# Shaping a nanobody against a bacterial taurine–pyruvate aminotransferase

Target sequence: MACAVALANIQIIQSQNLVGHVHDDVGPYLAEAYALLGEHPLVGAAETCGLMGALLLVQDKAKLTPFDAAVGIGMVCRGHCFANGLIMRAVGNRMIIAPPLVITRRQIDEMVALIRRCLDLTLADVRRNGWDR

Starting nanobody (VHH): QVQLVESGGGLVQAGGSLRLSCAASESISSLDAMGWFRQAPGPEREFVATILWDGGTTYYRNSVKGRFTISRDNAKNTVYLQMNNMKPEDTAVYYCAAGEYFFSVVYGRPDYWGQGTQVTVSS

Folding the sequences together gives this model.
Amino acid sequence: MACAVALANIQIIQSQNLVGHVHDDVGPYLAEAYALLGEHPLVGAAETCGLMGALLLVQDKAKLTPFDAAVGIGMVCRGHCFANGLIMRAVGNRMIIAPPLVITRRQIDEMVALIRRCLDLTLADVRRNGWDR
Amino acid sequence: QVQLVESGGGLVQAGGSLRLSCAASESISSLDAMGWFRQAPGPEREFVATILWDGGTTYYRNSVKGRFTISRDNAKNTVYLQMNNMKPEDTAVYYCAAGEYFFSVVYGRPDYWGQGTQVTVSS
């Protein structure tokens, strides 16, 4: 049973050219979009590999000063993402997202817009609570 | 075939304001992202601002953030750039741009360019 499901998944990947789609189209497009997220005041690093994206959230961008672990900044940002319909994983001070292989450029535009909105809401929390001091 | 026509350029004193308009020649339902670029004397056309079809998703060059506001009226197929607190370094030819994908436009790869309109900021 497991072998039949694995063969069906491999056939779907090949027939839809999903490797080419990710490598030649949406992967590079996501990398361009994520690079601009790196300009956000909370973002110390923005990195992609294929369709996996990661943002490192920092207290001081110039010095890459981490937030105090007690703040739980990744979970604060995750809370905003959840409230706005974006499911992501918080690992310490990092936000990690892996969209499906079939994602389109238009869906990347929408996803990154949501990420930026959630970063803005998180930044507002940081300033309100004095976590940037 | 979509044509983009800019208007509202001209001379303004430092600290003043101008509003640019860019009208598309026909329905732009396939032009999901619209934006503005500028070119001062020199070879490079510089990104200024981009707005997505939803009217709320925007991205600005850092040097204009807080001073410039991009907006769009989809019913009129028109995008606007409100430029406040203008500085001499804002002097340039301003180009309207439009394309299907937001980040393609941001990175200077739109499907359509306008002809440009001159903006001059005197000190």

The site on this aminotransferase is mostly helical. One stretch of the target presents Y29, E32, A33, L36 and E39, while another runs from R105 to D120 and mixes charged side chains with nonpolar ones such as V112 and A113. Numbering is sequential along each chain and follows no antibody scheme.

All structures and binding effects here are computed, and none has been measured. Each trial modifies the parent sequence, meaning the best design so far, and is compared with it.

## CDR3 against target Y29 and E32

Trial 1. What does R109->L do in the binder's CDR3?

Prediction: It is expected to reduce affinity greatly. Binder R109 forms a salt bridge with target E32, which uncharged leucine cannot supply. The variant has no reliable placement on the target, suggesting that this charge pair helps position the loop.

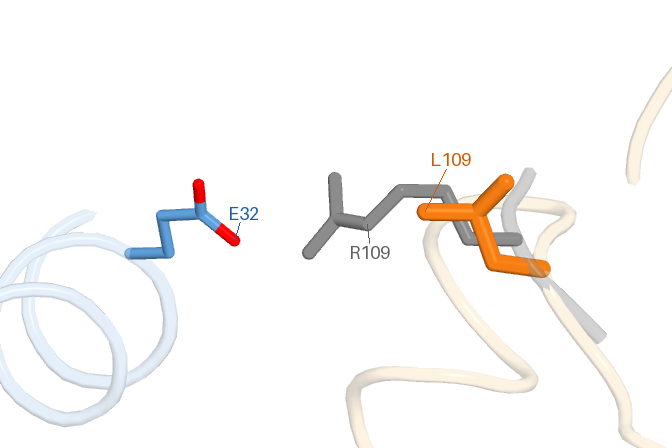
R109->L near target E32, with the old side chain in gray, the new one in orange and the target in blue. The close-ups each come from a single predicted structure, whose polar contacts are dashed; a bond that most other predictions lack is treated as absent in the text.

Trial 2. How does the binder fare with F103->M in CDR3?

Prediction: It ranks far worse. F103 rests against target Y29, A33, L36, D109 and V112, and its backbone hydrogen-bonds to Y29. Methionine keeps only the packing with Y29 and D109. Binder F102 also loses its backbone bond to target Y29, and binder V106 leaves target L36. A flexible chain may support this part of the loop less well than the ring does.

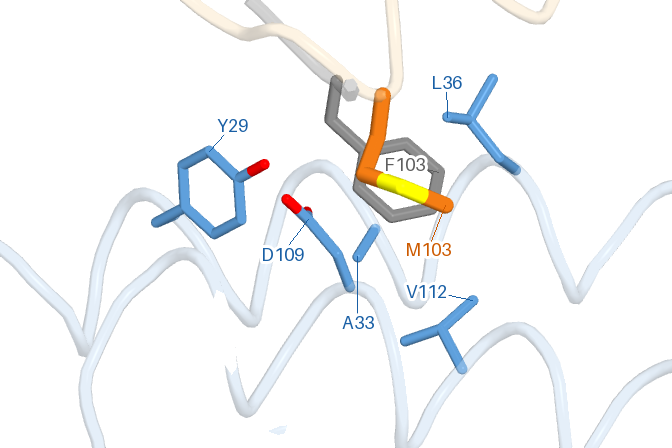
F103->M among target Y29, A33, L36, D109 and V112.

Trial 3. What follows from R109->V in the binder?

Prediction: This variant is predicted to bind far worse. Valine cannot form the salt bridge to target E32, and the modeled complex is too uncertain to show new contacts. With leucine and valine faring alike, the likely cause is the loss of arginine's charge and reach.

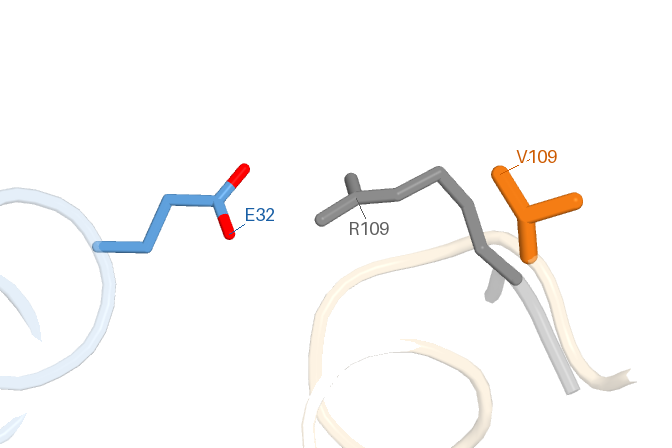
R109->V near target E32, with the variant overlaid on the parent's pose.

Trial 4. What is the effect of Y101->L in CDR3?

Prediction: The substitution is predicted to be strongly deleterious. Binder Y101 lies against target Y29 and R105, whereas the leucine variant finds no dependable binding position. A flat aromatic ring can pack against both another ring and an arginine, which leucine probably imitates poorly. The starting design remains the parent sequence.

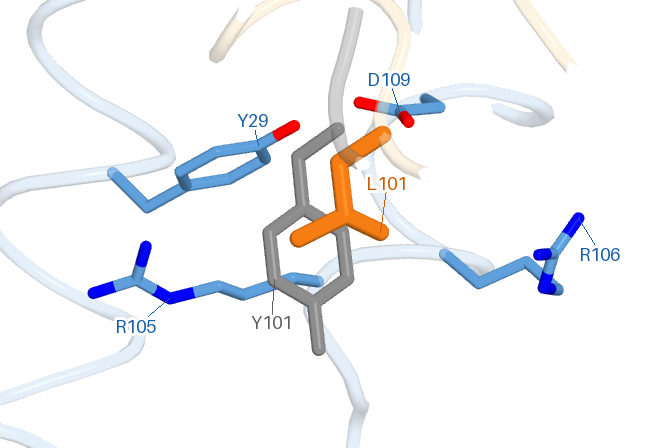
Y101->L beside target Y29, R105, R106 and D109.

## The binder's loops around target D109

Trial 5. What happens with L52->M in CDR2?

Prediction: It is expected to enhance affinity, and M52 enters the parent sequence. Leucine has no consistent contact with the target, but methionine reaches target D109. Its longer, unbranched chain plausibly closes a gap. Binder D32 also comes near the like-charged target D109, apparently a tolerable cost.

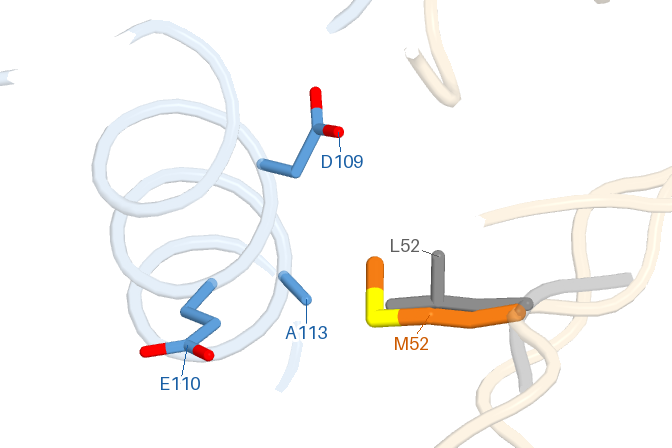
L52->M near target D109, E110 and A113.

Trial 6. How does L31->G/Y101->Q/F102->Y/S104->M affect the binder?

Prediction: The combination is far inferior by the score and is dropped. In the parent sequence, Y101 meets target Y29, R105 and R106, while binder F102 packs against target D109 and makes backbone hydrogen bonds to it and to Y29. Binder L31 only grazes target R106, as binder S104 does target Y29 and R105. The variant cannot be placed with confidence. Losing the ring at 101 is a plausible cause, given trial 4, but no substitution is isolated here.

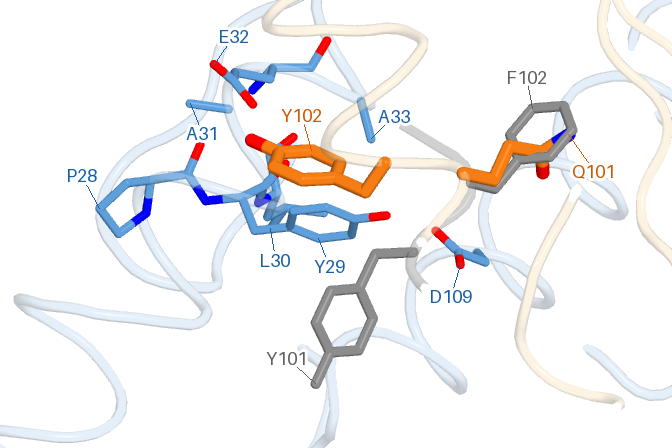
Y101->Q/F102->Y overlaid on the parent's pose, near target residues including Y29, E32, A33 and D109.

Trial 7. What does F103->V do in CDR3?

Prediction: The design is predicted to bind better, and V103 is carried forward. Valine retains the backbone hydrogen bond to target Y29 and the packing with Y29, A33 and L36. It gives up the ring's packing against target D109 and V112, but gains contact with E32 and a backbone hydrogen bond to D109. Its short, stiff side chain may let the backbone settle against the target in a way that methionine's does not.

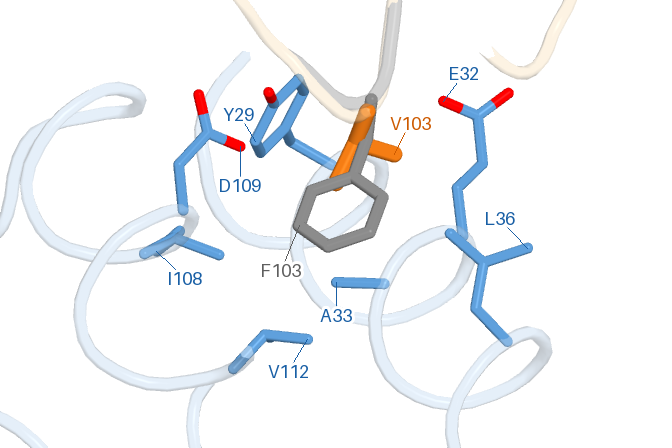
F103->V among target Y29, E32, A33, L36, I108, D109 and V112.

Trial 8. What comes of D54->S/T57->L/F102->L/Y107->L across CDR2 and CDR3?

Prediction: The variant ranks better, and all four substitutions join the parent sequence. Binder T57 contacts only target A113, whereas L57 also reaches E110 and L114. Binder D54 has no steady partner, and S54 just brushes target R106 and E110. Binder L102 preserves the packing and backbone bond with target D109. Binder L107 still lies against target E32 and L36, without tyrosine's hydrogen bond to the E32 backbone.

Nearby, binder M52 gains contact with target E110, and binder D32 no longer crowds target D109. Binder Y59 trades its packing with target L36 and hydrogen bond to E39 for a bond to the L36 backbone and packing with V112. Broader CDR2 packing may explain the gain, though no single substitution can take the credit.

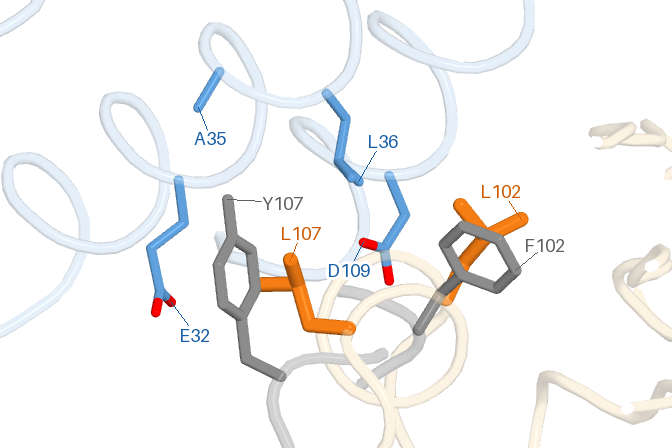
F102->L/Y107->L with target E32, A35, L36 and D109.

## The CDR3 rim

Trial 9. How does the binder respond to S104->E?

Prediction: The substitution is predicted to be neutral and is not kept. Serine only skims target Y29 and R105, while glutamate packs against Y29 and forms a salt bridge with R105. Meanwhile, binder Y101 loses contact with target Y29, and binder Y59 with target V112. The gains and losses may cancel, and salt bridges at an interface's edge are often worth little.

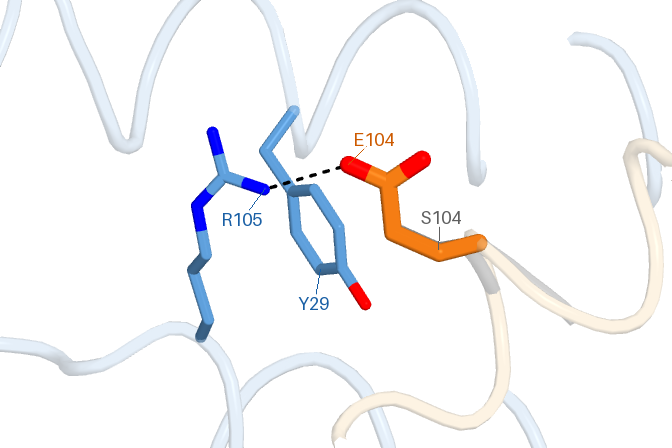
S104->E beside target Y29 and R105.

Trial 10. What is the effect of E100->G in CDR3?

Prediction: Affinity is expected to stay about the same, so the parent sequence keeps E100. Neither glutamate nor glycine holds a lasting contact with the target, which suggests that this side chain contributes little here.

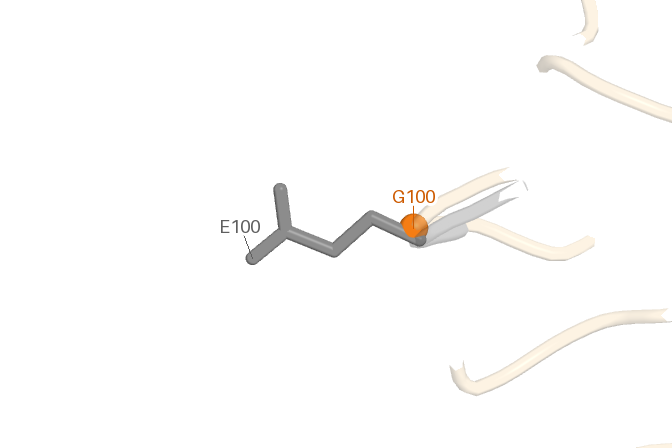
E100->G, with no target residue close enough to be drawn.

Trial 11. What does S104->Y do in the binder?

Prediction: It ranks level with the parent sequence, and S104 stays. In place of serine's glancing contacts, tyrosine rests on target Y29 and hydrogen-bonds to R105. Binder Y59 gains a hydrogen bond to target R116 but loses its contacts with L36 and V112, and binder N62 loses its bond to the target E39 backbone. As with glutamate, added contact at the rim brings no net predicted benefit.

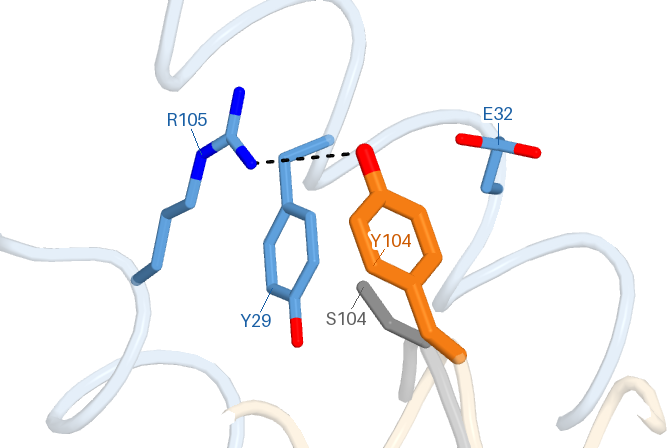
S104->Y near target Y29, E32 and R105.

## CDR2 and CDR3 around target L36 and V112

Trial 12. How does the binder fare with Y59->W/L102->W/V103->F/S104->N?

Prediction: This set is expected to reduce affinity sharply and is discarded. Binder W59 packs against target L36, L37, V112 and R116 but lacks tyrosine's bond to the L36 backbone. Binder W102 keeps its hold on target D109 and adds A113. Binder F103 loses valine's backbone bond to target D109, and N104 stays as peripheral as serine.

Elsewhere, binder D32 approaches target D109 and binder K65 approaches target R116, both like-charge pairings. Packing is lost between K65 and target D120, and between binder L57 and target E110. The bulkier rings may shift the binder unfavorably. Trial 7 points to F103 as one contributor, but its share is unknown.

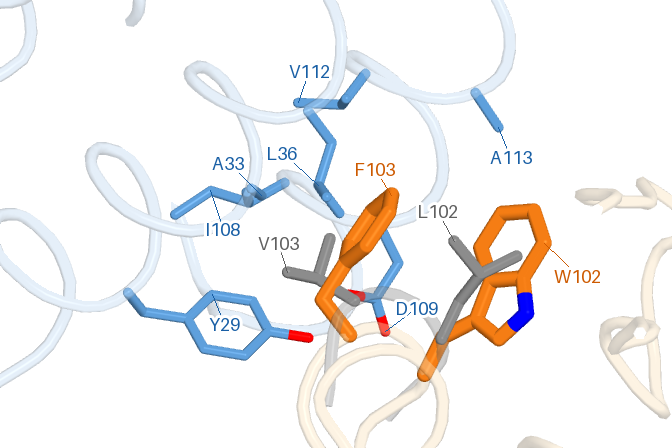
L102->W/V103->F among target residues including Y29, L36, D109, V112 and A113.

Trial 13. What happens with Y59->G in CDR2?

Prediction: The design is predicted to bind far worse, so Y59 stays. Tyrosine spans both helical stretches, bonding to the target L36 backbone and lying against V112 and R116. Glycine does none of this. Binder L57, N62 and K65 also lose contacts with target E110, E39 and D120, respectively. New contacts from binder S30, E100 and Y101 to target R106 do not compensate, suggesting that Y59 anchors its side of the interface.

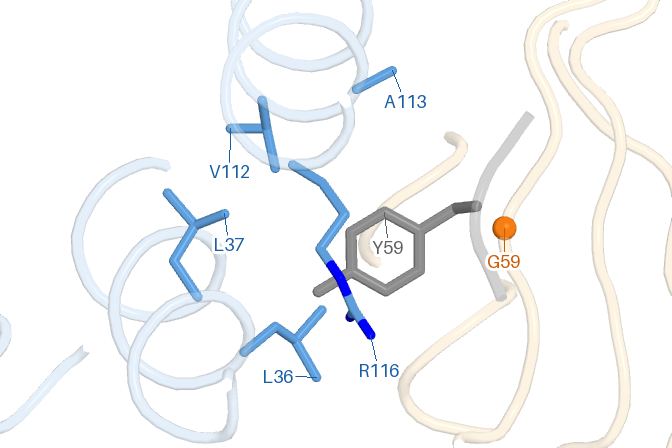
Y59->G with target L36, L37, V112, A113 and R116.

## CDR1 and CDR3 near target R106

Trial 14. What follows from D32->N in CDR1?

Prediction: The variant is about equal by the score, and D32 is retained. Asparagine still touches target R106 but cannot make aspartate's salt bridge. Binder E100 forms one with R106 instead, and binder Y101 also packs there, while binder Y59 loses target V112. The replacement charge pair may explain why so little changes.

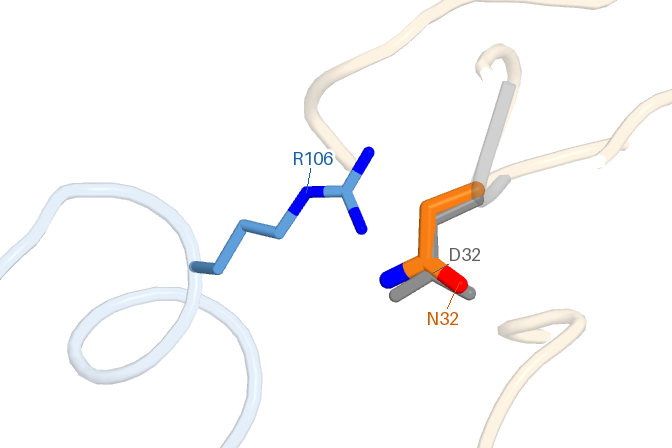
D32->N beside target R106.

Trial 15. How does D32->T/Y101->F/V103->I/S104->Y affect the binder?

Prediction: Together these are predicted to be strongly deleterious, and none is kept. Binder T32 loses the salt bridge and only grazes target R106 and D109, although binder S30 and E100 pick up R106. Binder F101 keeps tyrosine's packing and adds target R106, binder I103 matches valine's contacts, and binder Y104 engages target Y29 and R105.

These local contacts do not readily explain so large a drop. It may reflect losses in CDR2, where L57 leaves target E110 and binder Y59 gives up target L36 and V112, although Y59 loses the same contacts harmlessly in trial 11.

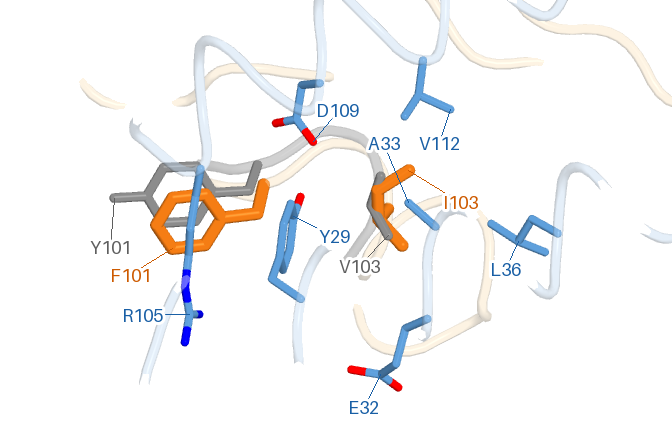
Y101->F/V103->I among target residues including Y29, L36, R105, D109 and V112.

## The whole interface

The best design comes from trial 8 and carries L52->M/D54->S/T57->L/F102->L/F103->V/Y107->L. It is predicted to bind far better than the starting nanobody, and its interface is modeled with confidence.

Final sequence: QVQLVESGGGLVQAGGSLRLSCAASESISSLDAMGWFRQAPGPEREFVATIMWSGGLTYYRNSVKGRFTISRDNAKNTVYLQMNNMKPEDTAVYYCAAGEYLVSVVLGRPDYWGQGTQVTVSS

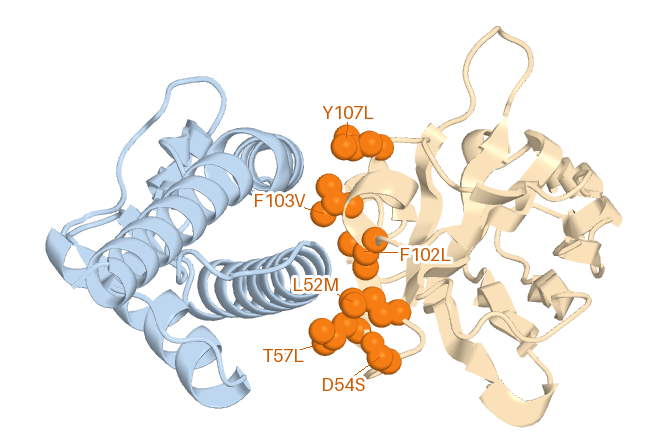
The final complex, with the target in pale blue, the binder in pale orange and the side chains that differ from the start as orange spheres.

What does this target want from a binder?

In CDR3, the predictions favor a compact valine at 103 against target Y29, A33 and L36, with the binder backbone at 102 and 103 hydrogen-bonded to target D109. They also favor an aromatic side chain at binder 101 and an arginine at binder 109 to pair with target E32. Leucines are accommodated at binder 102 and 107.

In CDR2, they favor tyrosine at 59 to span the helical stretches and methionine at 52 to reach target D109 and E110. Leucine at binder 57 extends the packing, though it is tested only in combination. The adjoining framework adds polar contacts from binder Y60, N62 and K65 to the target's R116, E39 and D120.

Binder positions 32, 100 and 104 tolerate the single substitutions tried, without predicted gain. The predictions argue against aliphatic replacements at binder 101 or 109, methionine at 103, glycine at 59, and adding several bulky rings to the center of the interface at once.